Designing a minibinder against a DMP19 domain protein

The target is the DNA mimic protein DMP19 C-terminal domain-containing protein from Bacillaceae.

Target sequence: MNINFEEFVFRNDDDLEIINDANWIITTRKHDLALMTEGEKTIIHILRLVGEVGNGGFEQYFYNTQGQFLPETLDALERINDSNVKSLFQKAVICFNSDKVETLKEEEWYKLDKQFYNYDMYLYKLMVKYIRDNIEQFV

Starting binder sequence: MEEKYEEFKKKFTELLENGEFDKAFELFKEFIKFLKENGASNRFIIQVSYFAGTLHREVKTELKRREQ

Predicted complex (target, then binder):
Amino acid sequence: MNINFEEFVFRNDDDLEIINDANWIITTRKHDLALMTEGEKTIIHILRLVGEVGNGGFEQYFYNTQGQFLPETLDALERINDSNVKSLFQKAVICFNSDKVETLKEEEWYKLDKQFYNYDMYLYKLMVKYIRDNIEQFV
Amino acid sequence: MEEKYEEFKKKFTELLENGEFDKAFELFKEFIKFLKENGASNRFIIQVSYFAGTLHREVKTELKRREQ
């Protein structure tokens, strides 16, 4: 019998490794969001947020997503019981939807980026807890 | 560190494009271990992880499209 993901998730204490393996397994089994469970989508949307903002800020996040998946990403943050990043994300979305010139949006996003960078491992920890609490959606 | 990352990206991309997903995953895990052993920041490890996961998804989607 192959080592199953459930056993790995509950025995491992490296949050980064758990999430990297989860993302790989989800992608291996399901290439399309339409095929994913609510839990799998939750991880995918948060990883996009963490990855895009971590690499190039909210400016990159909105450039690459073109405003797609905003309600879904907000819902994902709520599902993992986040109360910190949700507020930052909501502010970034309000900025995206505003009539401000691009340079003013970029300046506002830059301030939000600095706050976001404090939460990388916090989000990973919450995602691991969410996976463990909802393991039936990841098997 | 940048030279090793560029080398990883090239090898990883080739494996994925050839459909060698198990080998690509093994290479990815080996590279993450290398980064941890060499003191890479969590921010950088997350960046590498995002690159790898995104490319895996993109390549898998493209290969499935070609099968149709």

All structures here are modeled rather than measured, so every effect on binding is a prediction.

Q: Binder K29 forms salt bridges with target E17 and D21, while binder R43 pairs with target D120 and contacts Y117. What follows from K to E at position 29 and R to K at position 43?

A: The pair is expected to hurt greatly. The variant cannot be placed reliably on the target, so its contacts are unknown. A glutamate facing acidic residues probably turns attraction into repulsion, though losing the arginine may also matter.

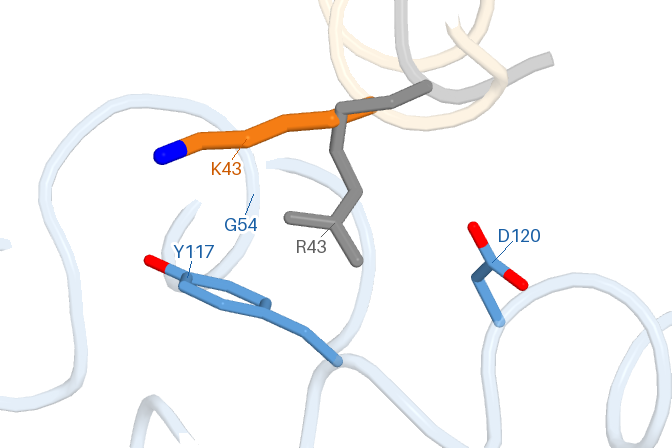
R to K at position 43 is shown with the old side chain in gray, the new one in orange, and target G54, Y117 and D120 in blue. Here and below, any dashes link polar atoms that lie close in one sampled model; the text follows the consensus of the predictions, so the two can differ.

Q: In the binder's third helix, N42 rests on target M121, and I46 on target L16, D120 and Y124. What about N to Q at position 42 with I to F at position 46?

A: This is computed to be strongly unfavorable. Q42 still meets target M121, but F46 lies against target V50, G51 and Y124, and binder L16 and A24 leave target W24. The larger ring may change how the binder sits.

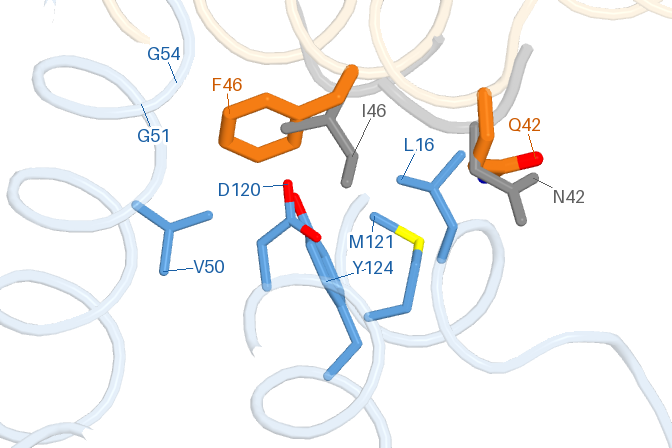
I to F at position 46 and N to Q at position 42 appear with target V50, G51, M121 and Y124.

Q: Binder F28 touches target N20, and binder R43 engages target Y117 and D120. How do F to Y at position 28 and R to Q at position 43 fare?

A: They are expected to hurt considerably. Y28 hydrogen bonds to target N20 and Q43 to the backbone of target G54, but the salt bridge to D120 disappears. The new neutral bonds may be poor compensation for that charge pair.

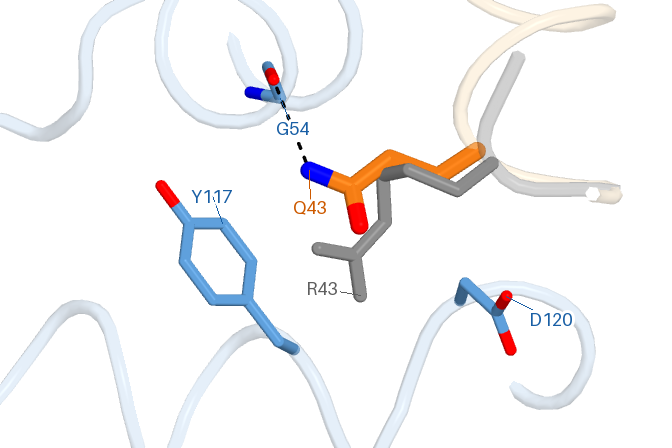
R to Q at position 43 is drawn beside target G54, Y117 and D120.

Q: Binder N42 meets target M121, and binder H56 lies on target W24, T27 and T28. What comes of N to W at position 42 and H to Y at position 56?

A: The computed effect is very unfavorable. Y56 keeps the same partners and W42 spreads over target L16, D120, M121 and Y124, but the binder shifts, and its L16 and A24 lose target W24. Added bulk seems to gain some contacts at the expense of others.

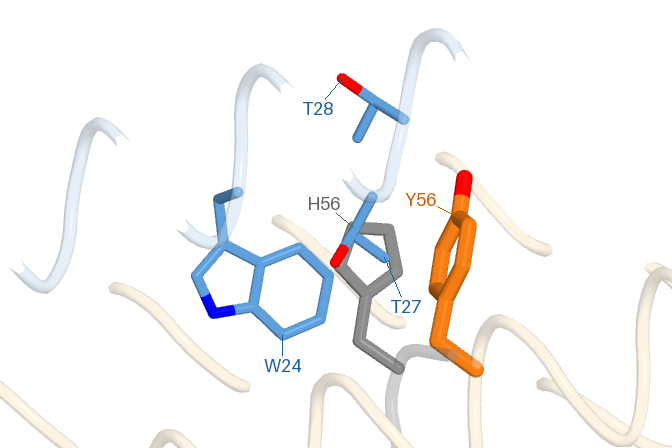
H to Y at position 56 is shown with target W24, T27 and T28.

Q: Binder A24 sits against target W24, and binder K64 against target H31. What happens with A to M at position 24 and K to L at position 64?

A: These substitutions are expected to hurt badly. Both positions keep their partners, yet binder L16 loses target W24, binder F25 loses target D21, and binder R57 no longer bonds to target N23. Methionine may crowd the tryptophan, or leucine may suit the polar histidine poorly.

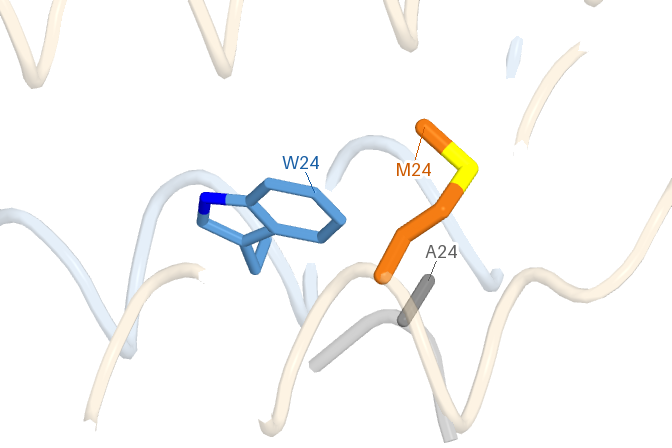
A to M at position 24 appears next to target W24.

Q: Binder K36 makes a salt bridge with target D14, and binder K64 leans on target H31. What about K to R at position 36 and K to N at position 64?

A: This variant is expected to help, and it replaces the starting design as the running best. R36 preserves the salt bridge, while N64 stays against target H31 and adds a hydrogen bond to it. That bond is a plausible source of the gain, although neither substitution is tested alone.

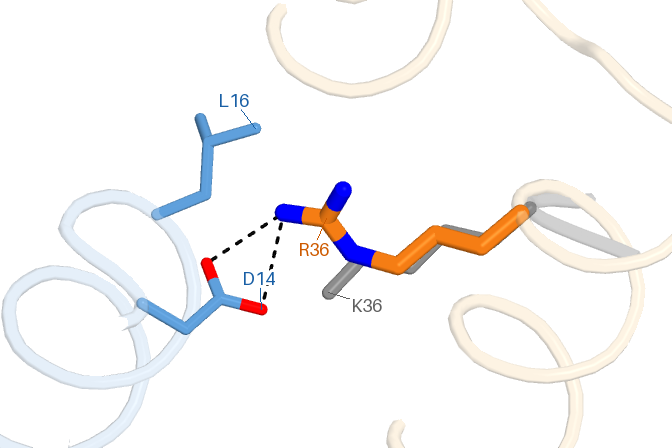
K to R at position 36 is drawn with target D14 and L16.

Q: Binder A52 only grazes target W24, while binder R57 hydrogen bonds to target N23 and T27. What do A to K at position 52 and R to K at position 57 do?

A: Together they are computed to be highly unfavorable, and no dependable bound arrangement emerges. There may be no room for lysine at 52, and lysine at 57 lacks the broad guanidinium group that lets arginine bridge partners.

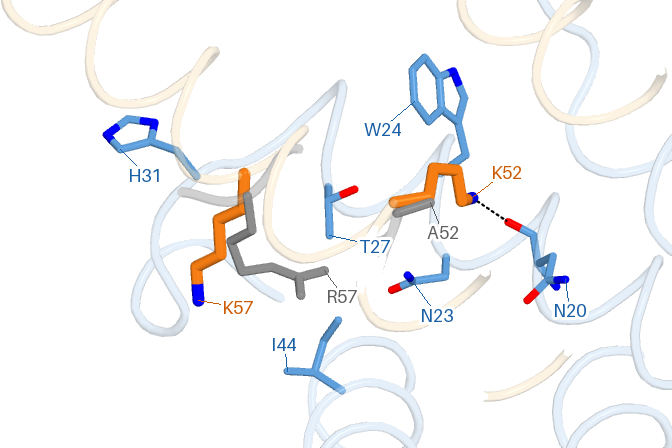
R to K at position 57 and A to K at position 52 are shown near target N23, W24 and T27.

Q: Binder S49 hydrogen bonds to target N20, as binder R57 does to target N23 and T27. How about S to T at position 49 with R to M at position 57?

A: The combination is expected to hurt severely. T49 keeps its bond and adds contact with target N23, while M57 rests on target T27 and H31 without hydrogen bonding. Losing arginine's polar contacts probably outweighs the extra packing.

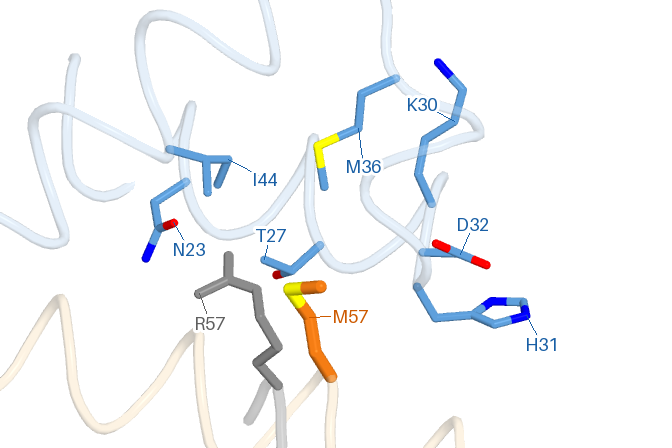
R to M at position 57 appears among target N23, T27 and H31.

Q: Binder R43 lies along target Y117, and binder Y50 covers target G51 and E52, hydrogen bonding to the latter. What follows from R to P at position 43 and Y to E at position 50?

A: The result is computed to be strongly unfavorable, with the binder's placement left uncertain. Proline may distort the third helix, and the new glutamate would likely repel target E52.

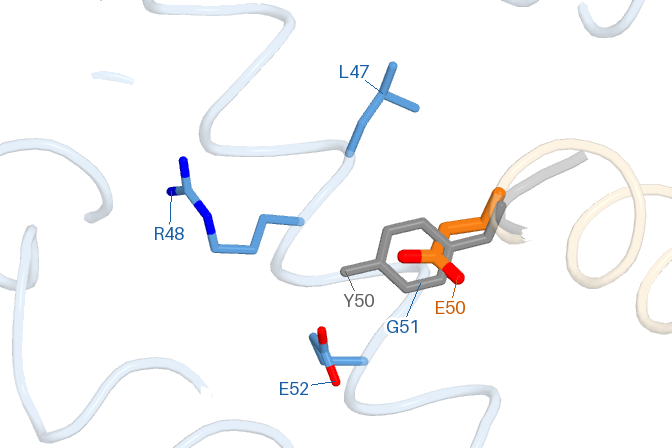
Y to E at position 50 is overlaid on the earlier design's pose, with target L47, R48, G51 and E52.

Q: Binder G53 hardly reaches target N23, whereas binder R57 bonds to both N23 and T27 of the target. What about G to D at position 53 and R to S at position 57?

A: This is expected to hurt. D53 takes up a hydrogen bond to target N23, but S57 has no lasting contact, and packing on target T28 and H31 is lost farther along the helix. Serine is probably too short, with aspartate perhaps compensating in part.

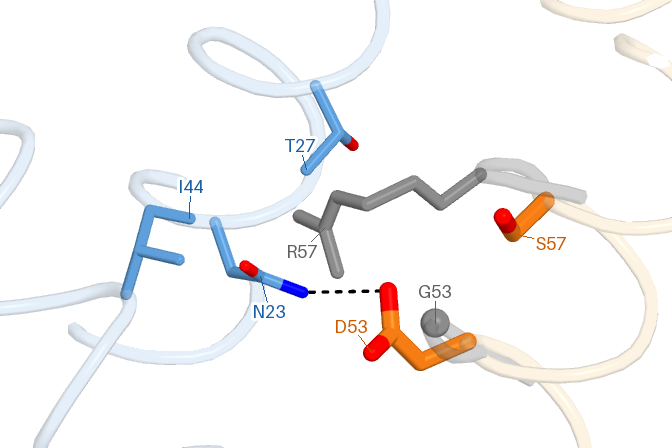
R to S at position 57 and G to D at position 53 are drawn with target N23, T27 and I44.

Q: Binder I46 nestles among target L16, D120 and Y124, and binder T61 brushes target H31. How do I to M at position 46 and T to S at position 61 fare?

A: They are computed to be very unfavorable. M46 keeps the same neighbors, S61 makes no stable contact, and binder R57 loses its bond to target T27. These modest changes do not readily explain so large an effect.

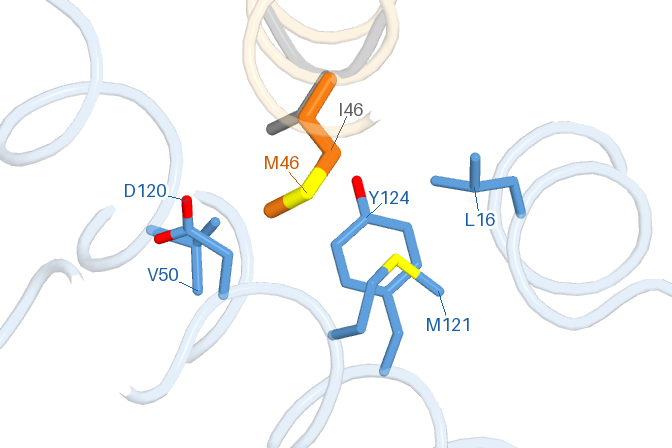
I to M at position 46 is shown amid target L16, D120 and Y124.

Q: Binder F25 lies against target D21 and W24, and binder I45 just reaches target L16. What comes of F to K at position 25 and I to L at position 45?

A: The pair is computed to be favorable and joins R36 and N64 in the running best. K25 keeps contact with target W24, L45 settles onto target L16, and binder F28 now also reaches W24. Leucine's shape may fit better, and lysine may suit the acidic surroundings, though it forms no salt bridge. Either could account for the gain.

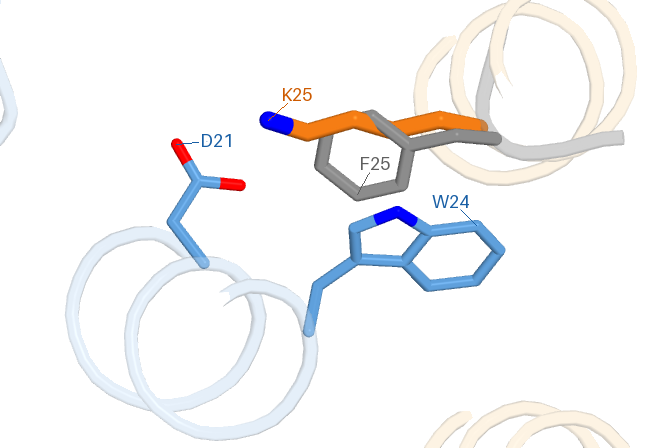
F to K at position 25 appears beside target D21 and W24.

Q: Binder F28 now touches target N20 and W24, and binder L45 touches target L16. What happens with F to M at position 28 and L to N at position 45?

A: The change is expected to hurt. M28 retains its partners, but N45 scarcely meets target L16. A polar amide is probably a poor match for leucine, and methionine may pack less firmly than a ring.

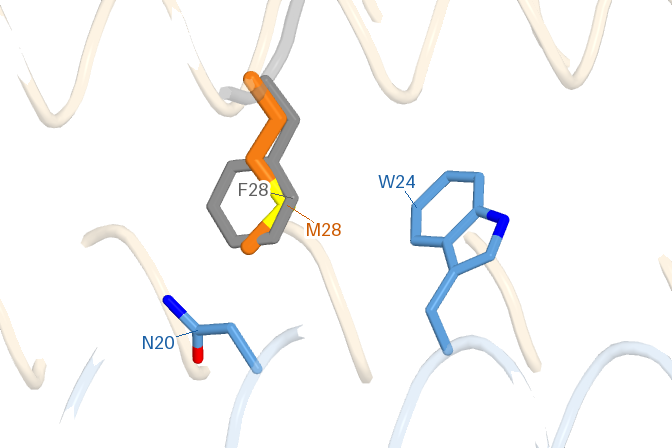
F to M at position 28 is drawn with target N20 and W24.

Q: Binder R43 contacts target Y117 and pairs with D120, while binder H56 rests on target W24 and T27. What about R to K at position 43 and H to A at position 56?

A: This variant is computed to be unfavorable. K43 loses the salt bridge and only skims target G54 and Y117. A56 keeps just W24, and binder R57 loses its hydrogen bonds. Charge alone seems insufficient at 43, and histidine may help position the neighboring arginine.

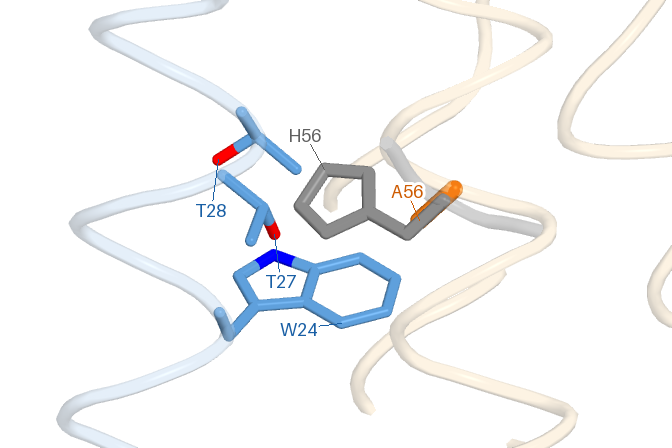
H to A at position 56 is shown near target W24, T27 and T28.

Q: Binder I46 sits among target V50, D120 and Y124, and binder R57 bonds to target N23 and T27. What do I to Y at position 46 and R to F at position 57 do?

A: They are expected to hurt greatly. Y46 adds target L16 to its neighbors, and F57 spreads across target T27, H31, D32 and M36. Phenylalanine cannot supply arginine's hydrogen bonds, which may matter more than wider contact, and tyrosine may be too bulky at 46.

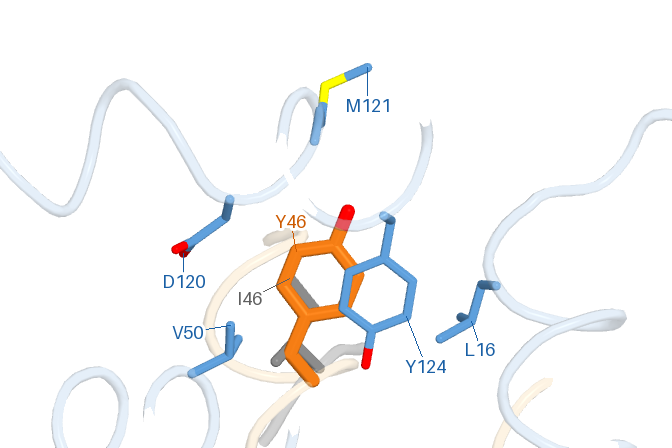
I to Y at position 46 appears with target L16, V50, D120 and Y124.

Q: Binder F12 touches target W24, and binder R36 pairs with target D14. How about F to L at position 12 and R to Q at position 36?

A: The computed effect is about neutral, so the running best stands. L12 has no steady partner, but binder L16 comes onto target W24, and Q36 hydrogen bonds to target D14. Each lost interaction appears to find a replacement.

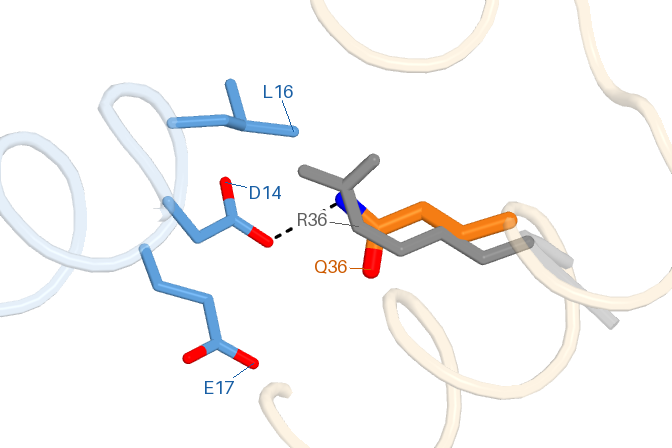
R to Q at position 36 is drawn beside target D14, L16 and E17.

Q: Binder R36 forms a salt bridge with target D14, and binder N64 hydrogen bonds to target H31. What follows from R to Y at position 36 and N to D at position 64?

A: Little difference is expected, and neither substitution is kept. Y36 lies against target D14 and E17, while D64 preserves the bond to H31. This suggests that the charge at 36 is dispensable and that either short polar residue serves at 64.

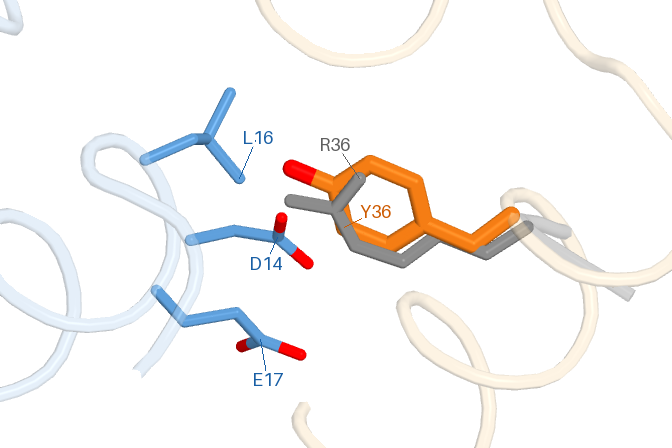
R to Y at position 36 is shown with target D14, L16 and E17.

Q: Binder H56 meets target W24 and T27, and binder K60 meets target T27 and T28. What comes of H to Y at position 56 and K to Y at position 60?

A: This is computed to be highly unfavorable. Both tyrosines hydrogen bond to target T28, Y60 through that residue's backbone, but position 60 loses target T27 and binder R57 loses its bond to target N23. The larger rings may disturb the fit of this helix.

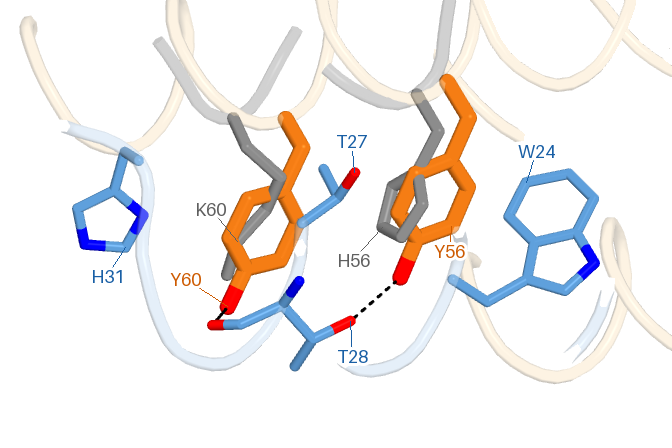
K to Y at position 60 and H to Y at position 56 appear with target W24, T27, T28 and H31.

Q: Binder K25 rests on target W24, and binder I46 on target V50, D120 and Y124. How do K to Q at position 25 and I to A at position 46 fare?

A: The pair is expected to hurt. Q25 still touches W24, but A46 reaches only Y124, and binder K29 loses its salt bridge to target E17. Alanine probably underfills the site, though the change at 25 may contribute.

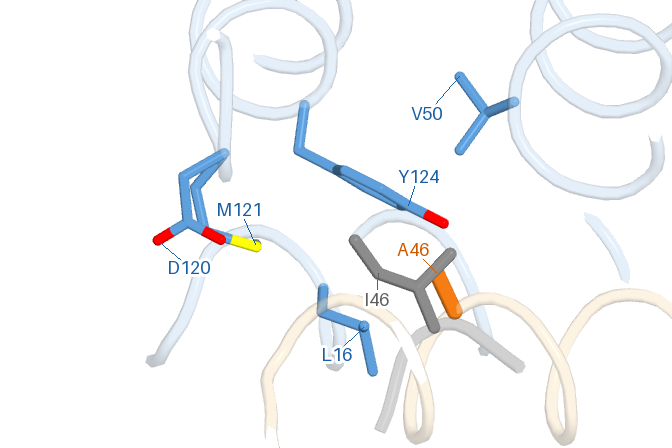
I to A at position 46 is drawn among target V50, D120 and Y124.

The best design overall carries F to K at position 25, K to R at position 36, I to L at position 45 and K to N at position 64. It is computed to be far more favorable than the start, with a confidently modeled interface.

Final binder sequence: MEEKYEEFKKKFTELLENGEFDKAKELFKEFIKFLRENGASNRFLIQVSYFAGTLHREVKTELNRREQ

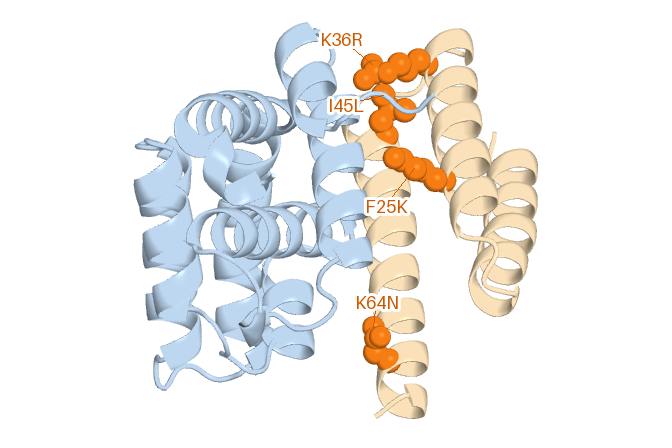
The whole final complex shows the target in pale blue and the binder in pale orange, with side chains that differ from the start as orange spheres.

Because the substitutions come in pairs, preferences at single positions are inferences. Along the binder's third helix, the predictions favor arginine at 43 for target Y117 and D120, and arginine at 57 for target N23 and T27. Every variant replacing either is expected to hurt, even with lysine. They also favor medium-sized aliphatic residues, leucine at 45 and isoleucine at 46, for the patch around target L16, V50 and Y124. Binder S49, Y50, H56 and K60 are best retained, with a short hydrogen-bonding residue at 64 facing target H31.

On the second helix, the predictions favor alanine at 24, lysine at 25 and phenylalanine at 28 around target W24, and a positive charge at 29 for target E17 and D21. Binder positions 12 and 36 appear more tolerant. The changes to avoid are acidic residues opposite the target's carboxylates, extra bulk at 24, 42, 46, 52, 56 or 60, and trading the polar contacts of R43 and R57 for broader packing.